Our target is an archaeal cysteine methyltransferase, or possibly one domain of it, with this sequence: MSANKKQKVKEKVYFFLKKIPKGKVTTYKAIANACNISPRQVGKILSENPYYNVPCHRVVRSDGNVGGFTWEEKQNQKKKITLLKKEGVNIKGKKILNFKQVFLYP

The site spans two stretches of helix and loop. One presents Glu48, Pro50, Tyr51 and Tyr52. The other presents Trp71, the acidic pair Glu72 and Glu73, and then a run of lysines: Lys74, Lys78, Lys79 and Lys86.

We start from this antibody Fv: VH: QVQLQESGAEVMKPGASVKISCKATGYTFTDHLMEWVKQRPGHGLEWIGEIDPEFGETYYNEKFKGKATFTADTSSNTAYMQLSSLTSEDSAVYYCARKHGGLDYWGQGTTLTVSS VL: DIELTQSPATLSVTPGDSVSLSCRASQSINIRLHWYQQKSHESPRLLIKYASQLESGIPSRFSGSGSGTDFTLSINSVETEDFGMYFCQQSKSDPYTFGGGTKLEIK

Predicted structure:
Amino acid sequence: MSANKKQKVKEKVYFFLKKIPKGKVTTYKAIANACNISPRQVGKILSENPYYNVPCHRVVRSDGNVGGFTWEEKQNQKKKITLLKKEGVNIKGKKILNFKQVFLYP
Amino acid sequence: QVQLQESGAEVMKPGASVKISCKATGYTFTDHLMEWVKQRPGHGLEWIGEIDPEFGETYYNEKFKGKATFTADTSSNTAYMQLSSLTSEDSAVYYCARKHGGLDYWGQGTTLTVSS
Amino acid sequence: DIELTQSPATLSVTPGDSVSLSCRASQSINIRLHWYQQKSHESPRLLIKYASQLESGIPSRFSGSGSGTDFTLSINSVETEDFGMYFCQQSKSDPYTFGGGTKLEIK
């Protein structure tokens, strides 16, 4: 995939993610399907996200597990959980308790 | 207004220890990593490491492990760097800086002079 | 460690000139490259983060470009307040490192 095509895919991922409001989440799989890429590629794109107005912390696993998070160049799942809780998402341990209620397709 | 206020200049003897403070105002202290940077004439800028004030987690440049120790006090919104076993190589200006991608706010710098 | 090489070491210009400063990384750092200005006896100031994102409050005459290993800071129509040192910094890999700097000085 050319550098130009890679950049266009990243922009598409960011575009869909910007639509996920505070207090809601989506999944790697849902974003992947919307962008015609794999969930693993979504994860990589999110880990490289340089934009603070793109809410990467709102992308979680399909089973309701919050998943990993890159924050300020470090893996930091605790920060992801903190951000989601501040937004009103109910989490116990690493799992979203009200997942079906807060899940949105992009 | 985001502001990082460092403690004043220090003159120290070899073998001593010093603790530099960095008081943060104008933002939520625990929302950002705090980084520490050393500047010497002729040696440029060196990243010492960083601390996450929310969780107390620290990351050090290997060159400064055993030399620098970071702490943070969330009740006073103050980050600290202790430098131990001082030598003349530790004479420098030391900055704290807030991370927001790049280092978007810097302290005024603390000049440390280590002389025998 | 990732080495950042800045060039030229010194750039002498007249106000109104447009200039470009180079930063080259010893291995790919994607876009994890940040630019700082430092004037005499002052702390560094962030100009550009992530290769091309202009910081709030920085004049639009500053811009950044590049990815991978080759990065450029451009200043359109240099003003007298722009003279000083310019550093690049990478945040891709620990330890984070700075370039040696480019001095922008009046001709």

Every structure and outcome here is computed, and nothing rests on a binding measurement. Antibody residues are labelled heavy or light and numbered sequentially along each chain; all other residues are the target's.

At the outset, acidic side chains, mostly on the heavy chain, face the lysines. Heavy CDR3 sits against Tyr52 and Glu72, while light CDR1 and CDR2 cover Pro50 and its neighbours. Each mutant is made from, and compared with, the best design so far, which we call the incumbent.

We begin with heavy K99T, a large predicted loss. Heavy Lys99, in CDR3, rests against Glu72, and with threonine the complex cannot be modelled reliably. A short, neutral side chain probably offers neither the reach nor the charge that suits this acidic neighbour. The starting design stays.

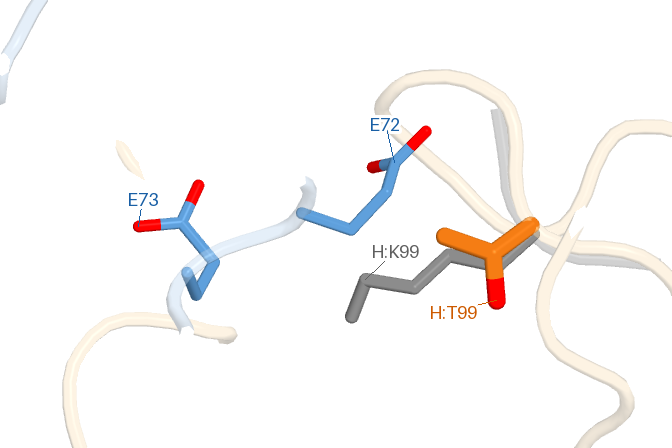
Heavy K99T is overlaid on the earlier pose near Glu72 and Glu73, with the old side chain gray, the new one orange and target residues blue. In every panel, a dashed line is a polar contact in that particular model; the text counts only contacts that most of the models share.

Light Q53K is strongly disfavored by the calculation. In CDR2, light Gln53 hydrogen-bonds to the backbone of Pro50 and lies against Tyr51. Lysine gives up that bond and only grazes Tyr51, while the salt bridge from heavy Asp31 to Lys86 also disappears. The neutral amide seems to fit this loop better than a charged amine.

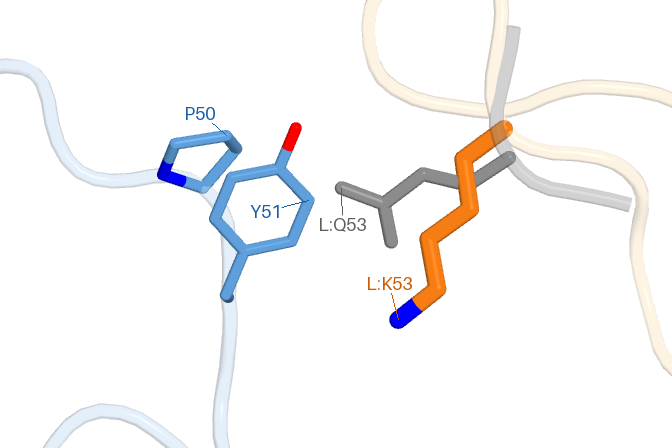
Light Q53K is shown with target Pro50 and Tyr51.

The next mutant pairs heavy L33F with light Y50K, and is predicted to weaken binding greatly. Heavy Leu33 touches Trp71 and Glu72, while light Tyr50 covers Pro50 and hydrogen-bonds to Glu73. The mutant has no dependable placement. Crowding by phenylalanine or loss of the tyrosine ring could each be responsible.

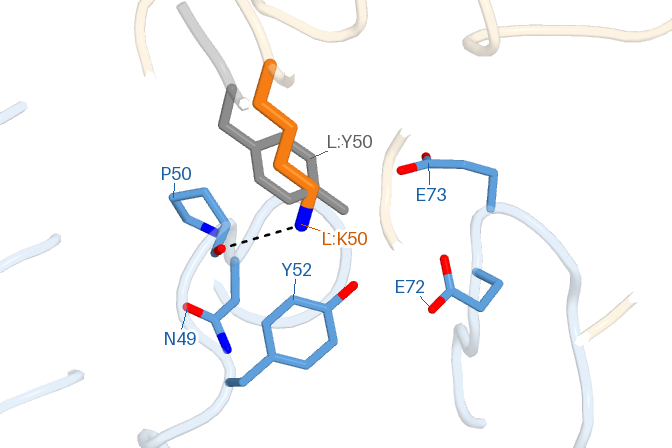
Light Y50K appears among target Asn49, Pro50, Tyr52, Glu72 and Glu73.

Heavy K99R with light N30K gives a predicted gain. Heavy Arg99 lies against Glu72, as the lysine did. Light Asn30, in CDR1, had no steady partner, whereas lysine there forms a salt bridge with Glu48, despite the like charge of Lys44 nearby. That bridge is a plausible explanation, but the substitutions arrive together. Both enter the new incumbent.

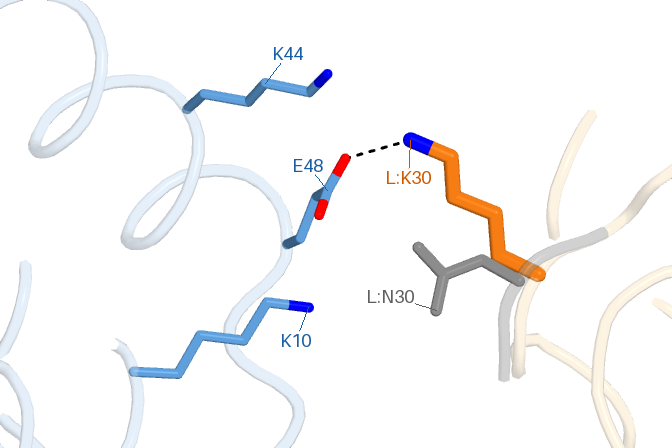
Light N30K is shown with target Lys10, Lys44 and Glu48.

Now take light R32Y with light Y50F, which is far inferior by the score. Light Arg32 hydrogen-bonds to the Glu48 backbone, pairs with the charge of Glu73 and presses against both. In this incumbent, light Tyr50 touches Pro50 and hydrogen-bonds to Tyr52. The mutant's position is uncertain, perhaps because both the charge and that hydroxyl are gone.

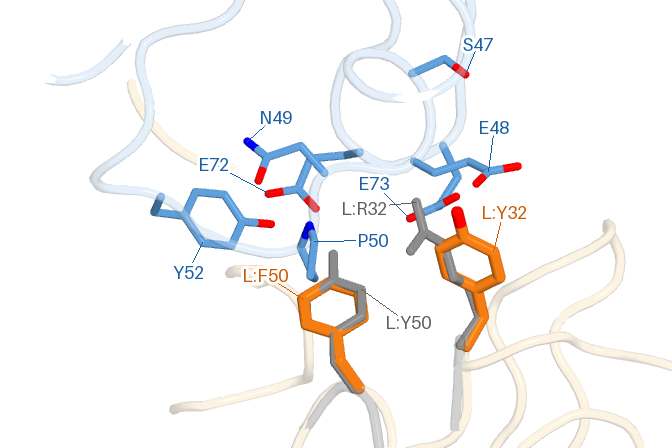
Light R32Y and Y50F are overlaid on the earlier pose by target Glu48, Pro50, Tyr52 and Glu73.

Combining heavy F55K with light K30Y brings a steep predicted loss. Heavy Phe55, in CDR2, lies along Lys78 and Lys79, and light Lys30 bridges to Glu48. No trustworthy complex emerges. We can infer two liabilities: a positive charge placed among lysines, and the removal of a salt bridge.

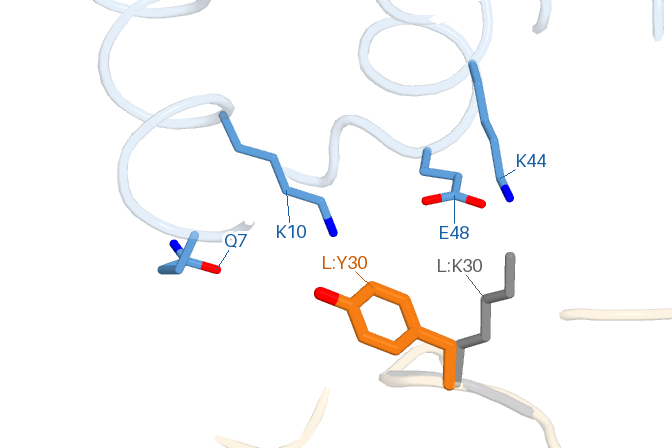
Light K30Y is overlaid on the earlier pose with target Gln7, Lys10, Lys44 and Glu48.

The calculation strongly disfavors heavy D52W together with heavy H100W. Heavy Asp52 only brushes Trp71, Asn76 and Lys79, while heavy His100 leans on Tyr52. With two tryptophans, the antibody cannot be placed with confidence. There may simply be too little room for an indole ring at one or both positions.

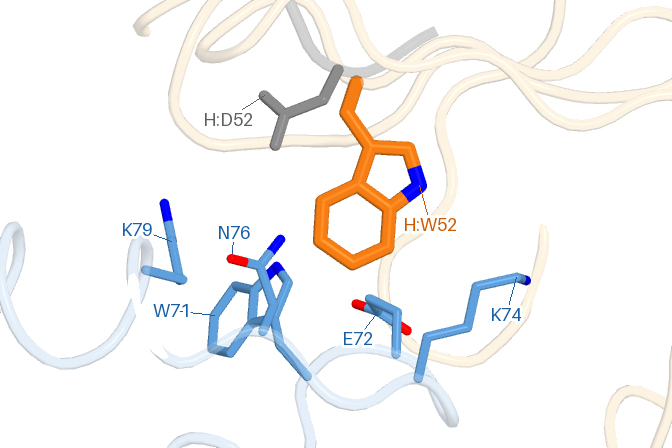
Heavy D52W appears with target Trp71, Glu72, Lys74, Asn76 and Lys79.

Heavy D31M is predicted to strengthen binding. This CDR1 position trades its salt bridge with Lys86 for packing against Thr82, Leu83 and Lys86. Elsewhere, light Asp94 regains its starting bridge to Lys74, and heavy Phe55 loses touch with Lys79. A flexible, nonpolar side chain seems to suit the carbon surface of this helix, even with lysines all around. The methionine is carried forward.

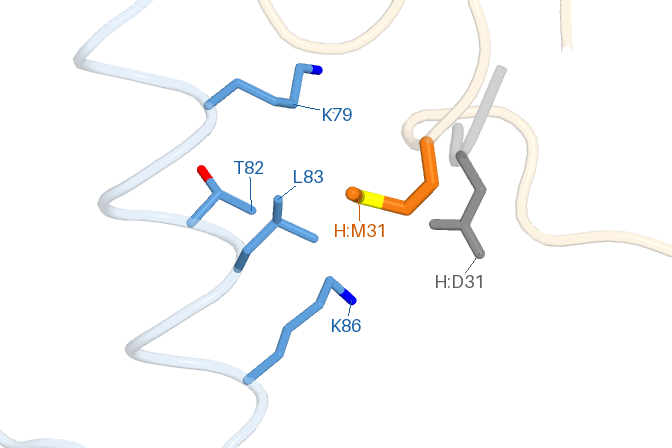
Heavy D31M is shown with target Lys79, Thr82, Leu83 and Lys86.

Heavy H32Y plus light Q53K is much inferior by the score. Heavy position 32 just skims Trp71 with either ring. Light position 53 loses its bond to the Pro50 backbone and its contact with Tyr51, and finds no steady replacement. Since light Q53K also fares badly alone, it is the likelier cause.

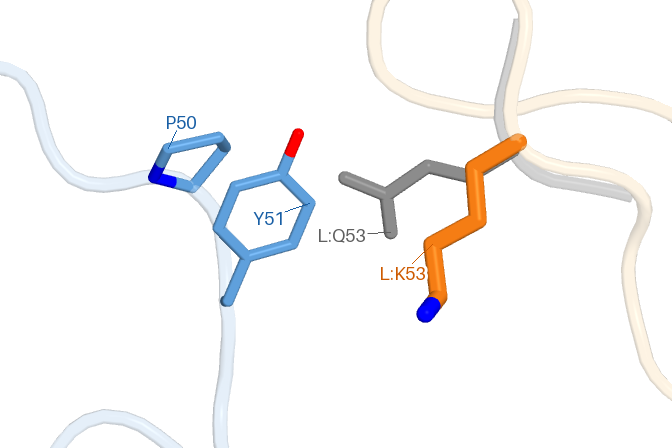
Light Q53K appears beside target Pro50 and Tyr51.

With heavy E54S and light D94K, we get a large predicted loss. Heavy Glu54 forms a salt bridge with Lys79 and both touches and hydrogen-bonds to Thr82. Light Asp94, in CDR3, pairs with Lys74. The mutant gives no reliable arrangement, plausibly because one acid is removed and the other becomes a positive charge facing a lysine.

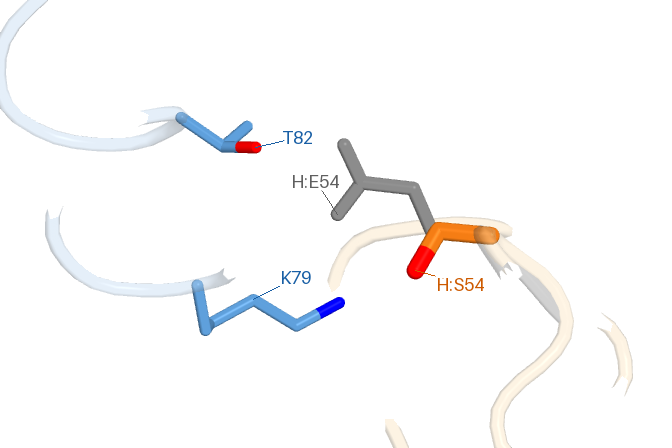
Heavy E54S is overlaid on the earlier pose near target Lys79 and Thr82.

Light Y50M, on its own, is disfavored by the calculation. Methionine keeps the contact with Pro50 but loses the hydrogen bond that tyrosine makes to Glu73 in this incumbent. Nonpolar contact alone therefore seems insufficient, and the hydroxyl, the flat ring or both probably contribute.

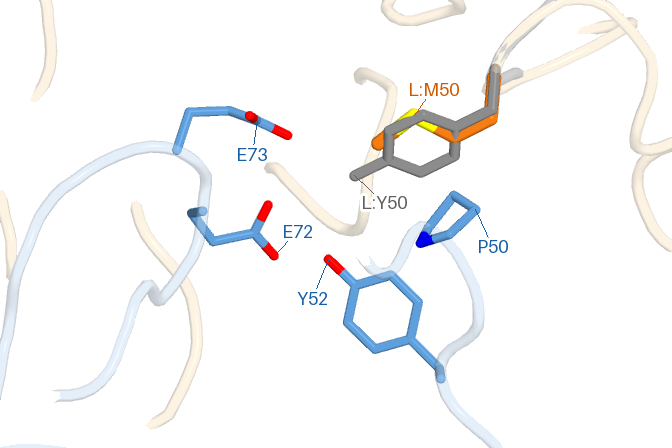
Light Y50M is shown with target Pro50, Tyr52, Glu72 and Glu73.

Heavy F55W is predicted to weaken binding sharply. Tryptophan rests on Lys78 just as phenylalanine does, though heavy Met31 loses its contact with Thr82. The larger ring may disturb the fit along the helix, but these modest changes hardly explain the size of the effect.

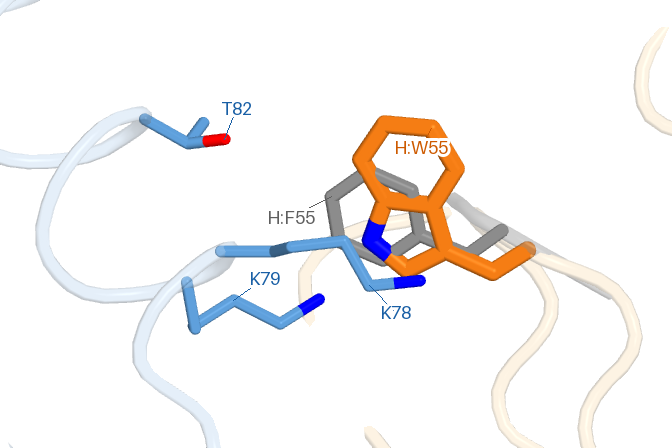
Heavy F55W appears with target Lys78, Lys79 and Thr82.

Heavy H32Y with heavy R99K comes out about level by the score. Tyrosine, like histidine, only skirts Trp71, and lysine lies against Glu72 as arginine does. Unless two effects cancel, either long, positive side chain serves at heavy position 99. That hints that light N30K mattered more in the earlier pairing with heavy K99R. The incumbent is unchanged.

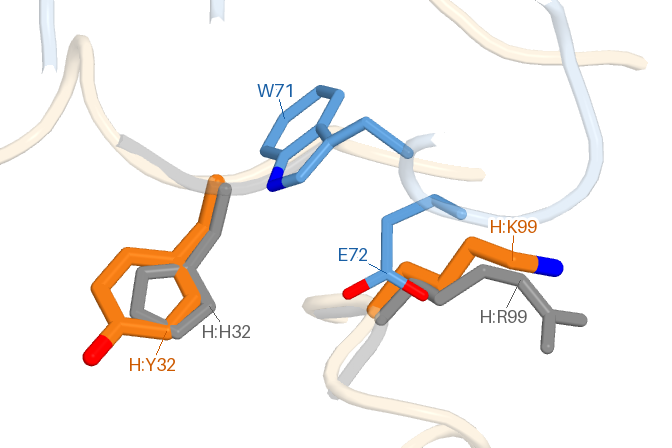
Heavy R99K and H32Y are shown with target Trp71 and Glu72.

Next, heavy M31Y with light Y50I is heavily disfavored by the calculation. It replaces the methionine lying on Thr82, Leu83 and Lys86, and the tyrosine engaging Pro50 and Glu73. We have no credible model of the new contacts. Isoleucine lacks the ring and hydroxyl, and a rigid tyrosine may follow the helix less easily than methionine.

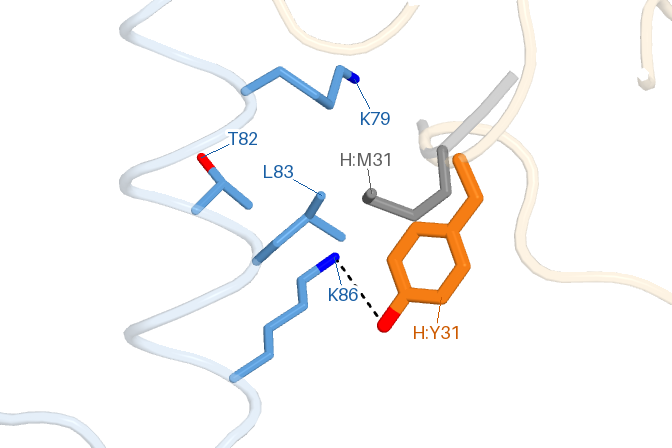
Heavy M31Y appears with target Lys79, Thr82, Leu83 and Lys86.

Heavy E57T with light S93K is superior by the score. Heavy position 57, in CDR2, gives up a salt bridge to Lys78, and threonine finds no lasting partner. Light position 93, in CDR3, has none before or after. Meanwhile heavy Phe55 recovers its contact with Lys79, and heavy Met31 loses Lys86. These contacts do not explain the predicted gain, and neither substitution can claim it alone. Both join the incumbent.

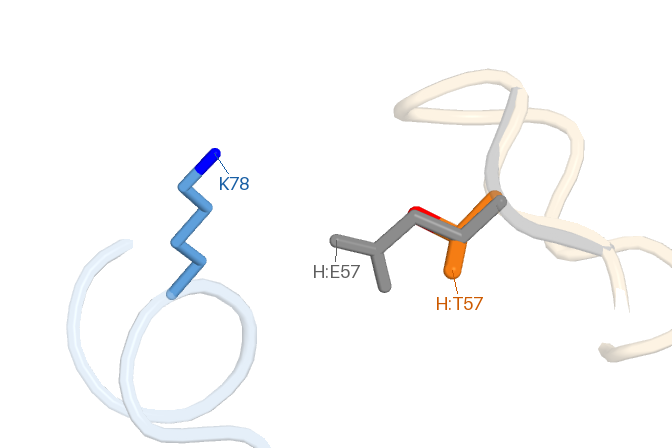
Heavy E57T is shown with target Lys78.

For heavy F55E with light Y96E, the predicted loss is large. Heavy Phe55 lies across Lys78 and Lys79, and light Tyr96 hydrogen-bonds to Lys74. Although the glutamates complement those lysines in charge, no convincing complex results. The rings may supply shape and nonpolar surface that an acid cannot, since much of a lysine is hydrocarbon.

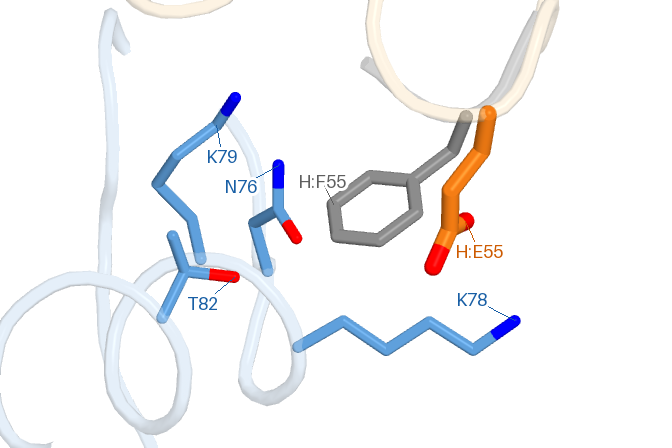
Heavy F55E is overlaid on the earlier pose with target Asn76, Lys78, Lys79 and Thr82.

Heavy M31D with heavy D52V is predicted to weaken binding severely. In this incumbent, heavy Met31 touches Leu83, and heavy Asp52 now forms a salt bridge with Lys79. The mutant's placement is unresolved. It reverses a favored substitution and removes a charge partner, and either could contribute.

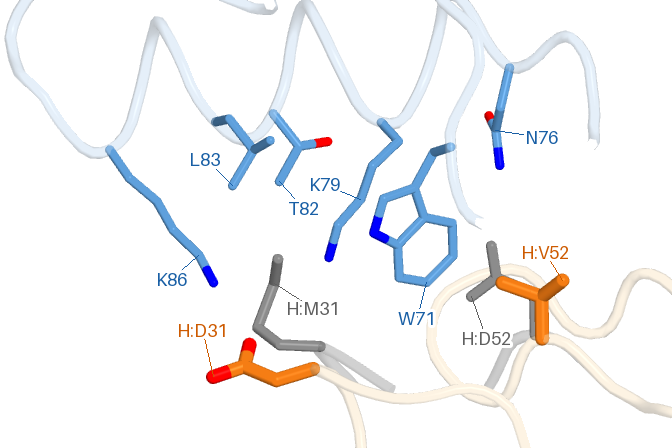
Heavy M31D and D52V appear with target Trp71, Asn76, Lys79, Thr82, Leu83 and Lys86.

Heavy D52V with heavy R99K is far inferior by the score. Heavy Asp52 pairs with Lys79, and heavy Arg99 now adds a salt bridge to its packing against Glu72. The mutant yields no reliable structure. Suspicion falls on the valine, since lysine was tolerated earlier, although the arginine may matter more in this incumbent.

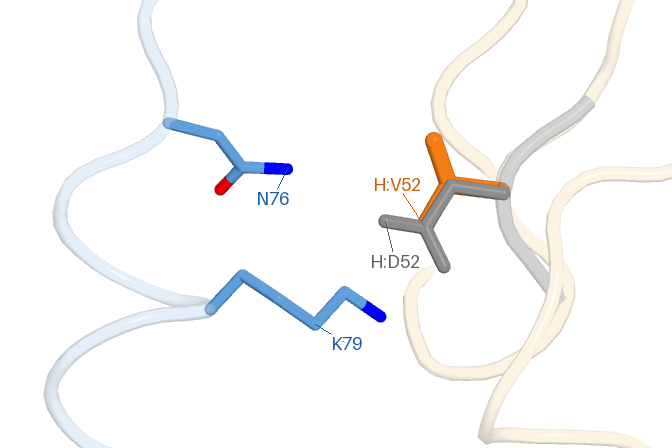
Heavy D52V is overlaid on the earlier pose near target Asn76 and Lys79.

The best design overall thus carries heavy D31M, E57T and K99R with light N30K and S93K. The calculation favors it strongly over the start, and its interface is predicted with confidence.

Here is its sequence: VH: QVQLQESGAEVMKPGASVKISCKATGYTFTMHLMEWVKQRPGHGLEWIGEIDPEFGTTYYNEKFKGKATFTADTSSNTAYMQLSSLTSEDSAVYYCARRHGGLDYWGQGTTLTVSS VL: DIELTQSPATLSVTPGDSVSLSCRASQSIKIRLHWYQQKSHESPRLLIKYASQLESGIPSRFSGSGSGTDFTLSINSVETEDFGMYFCQQSKKDPYTFGGGTKLEIK

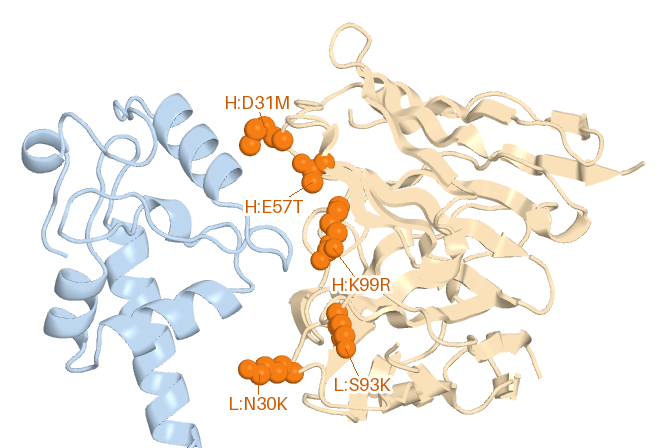
The whole final complex shows the target in pale blue and the antibody in pale orange, with side chains that differ from the start as orange spheres.

So what does this target want? Around its lysines, the predictions favor well-placed acids: heavy Glu50 and light Asp94 for Lys74, and heavy Asp52 and heavy Glu54 for Lys79. They favor nonpolar surface alongside, with heavy Phe55 on Lys78 and Lys79 and heavy Met31 on Leu83. Some salt bridges are dispensable, as those from heavy positions 31 and 57 show.

Toward the target's acids, the favored design presents long, positive side chains: heavy Arg99 at Glu72, light Arg32 at Glu73 and light Lys30 at Glu48. Around Pro50, the predictions favor light Tyr50 and light Gln53, which can both pack and hydrogen-bond.

They argue against threonine at heavy 99, tryptophan at heavy 55, lysine at light 53 and methionine at light 50. More tentatively, because the evidence comes from paired substitutions, they also disfavor putting a charge at heavy 55 or removing the acids that face Lys74 and Lys79.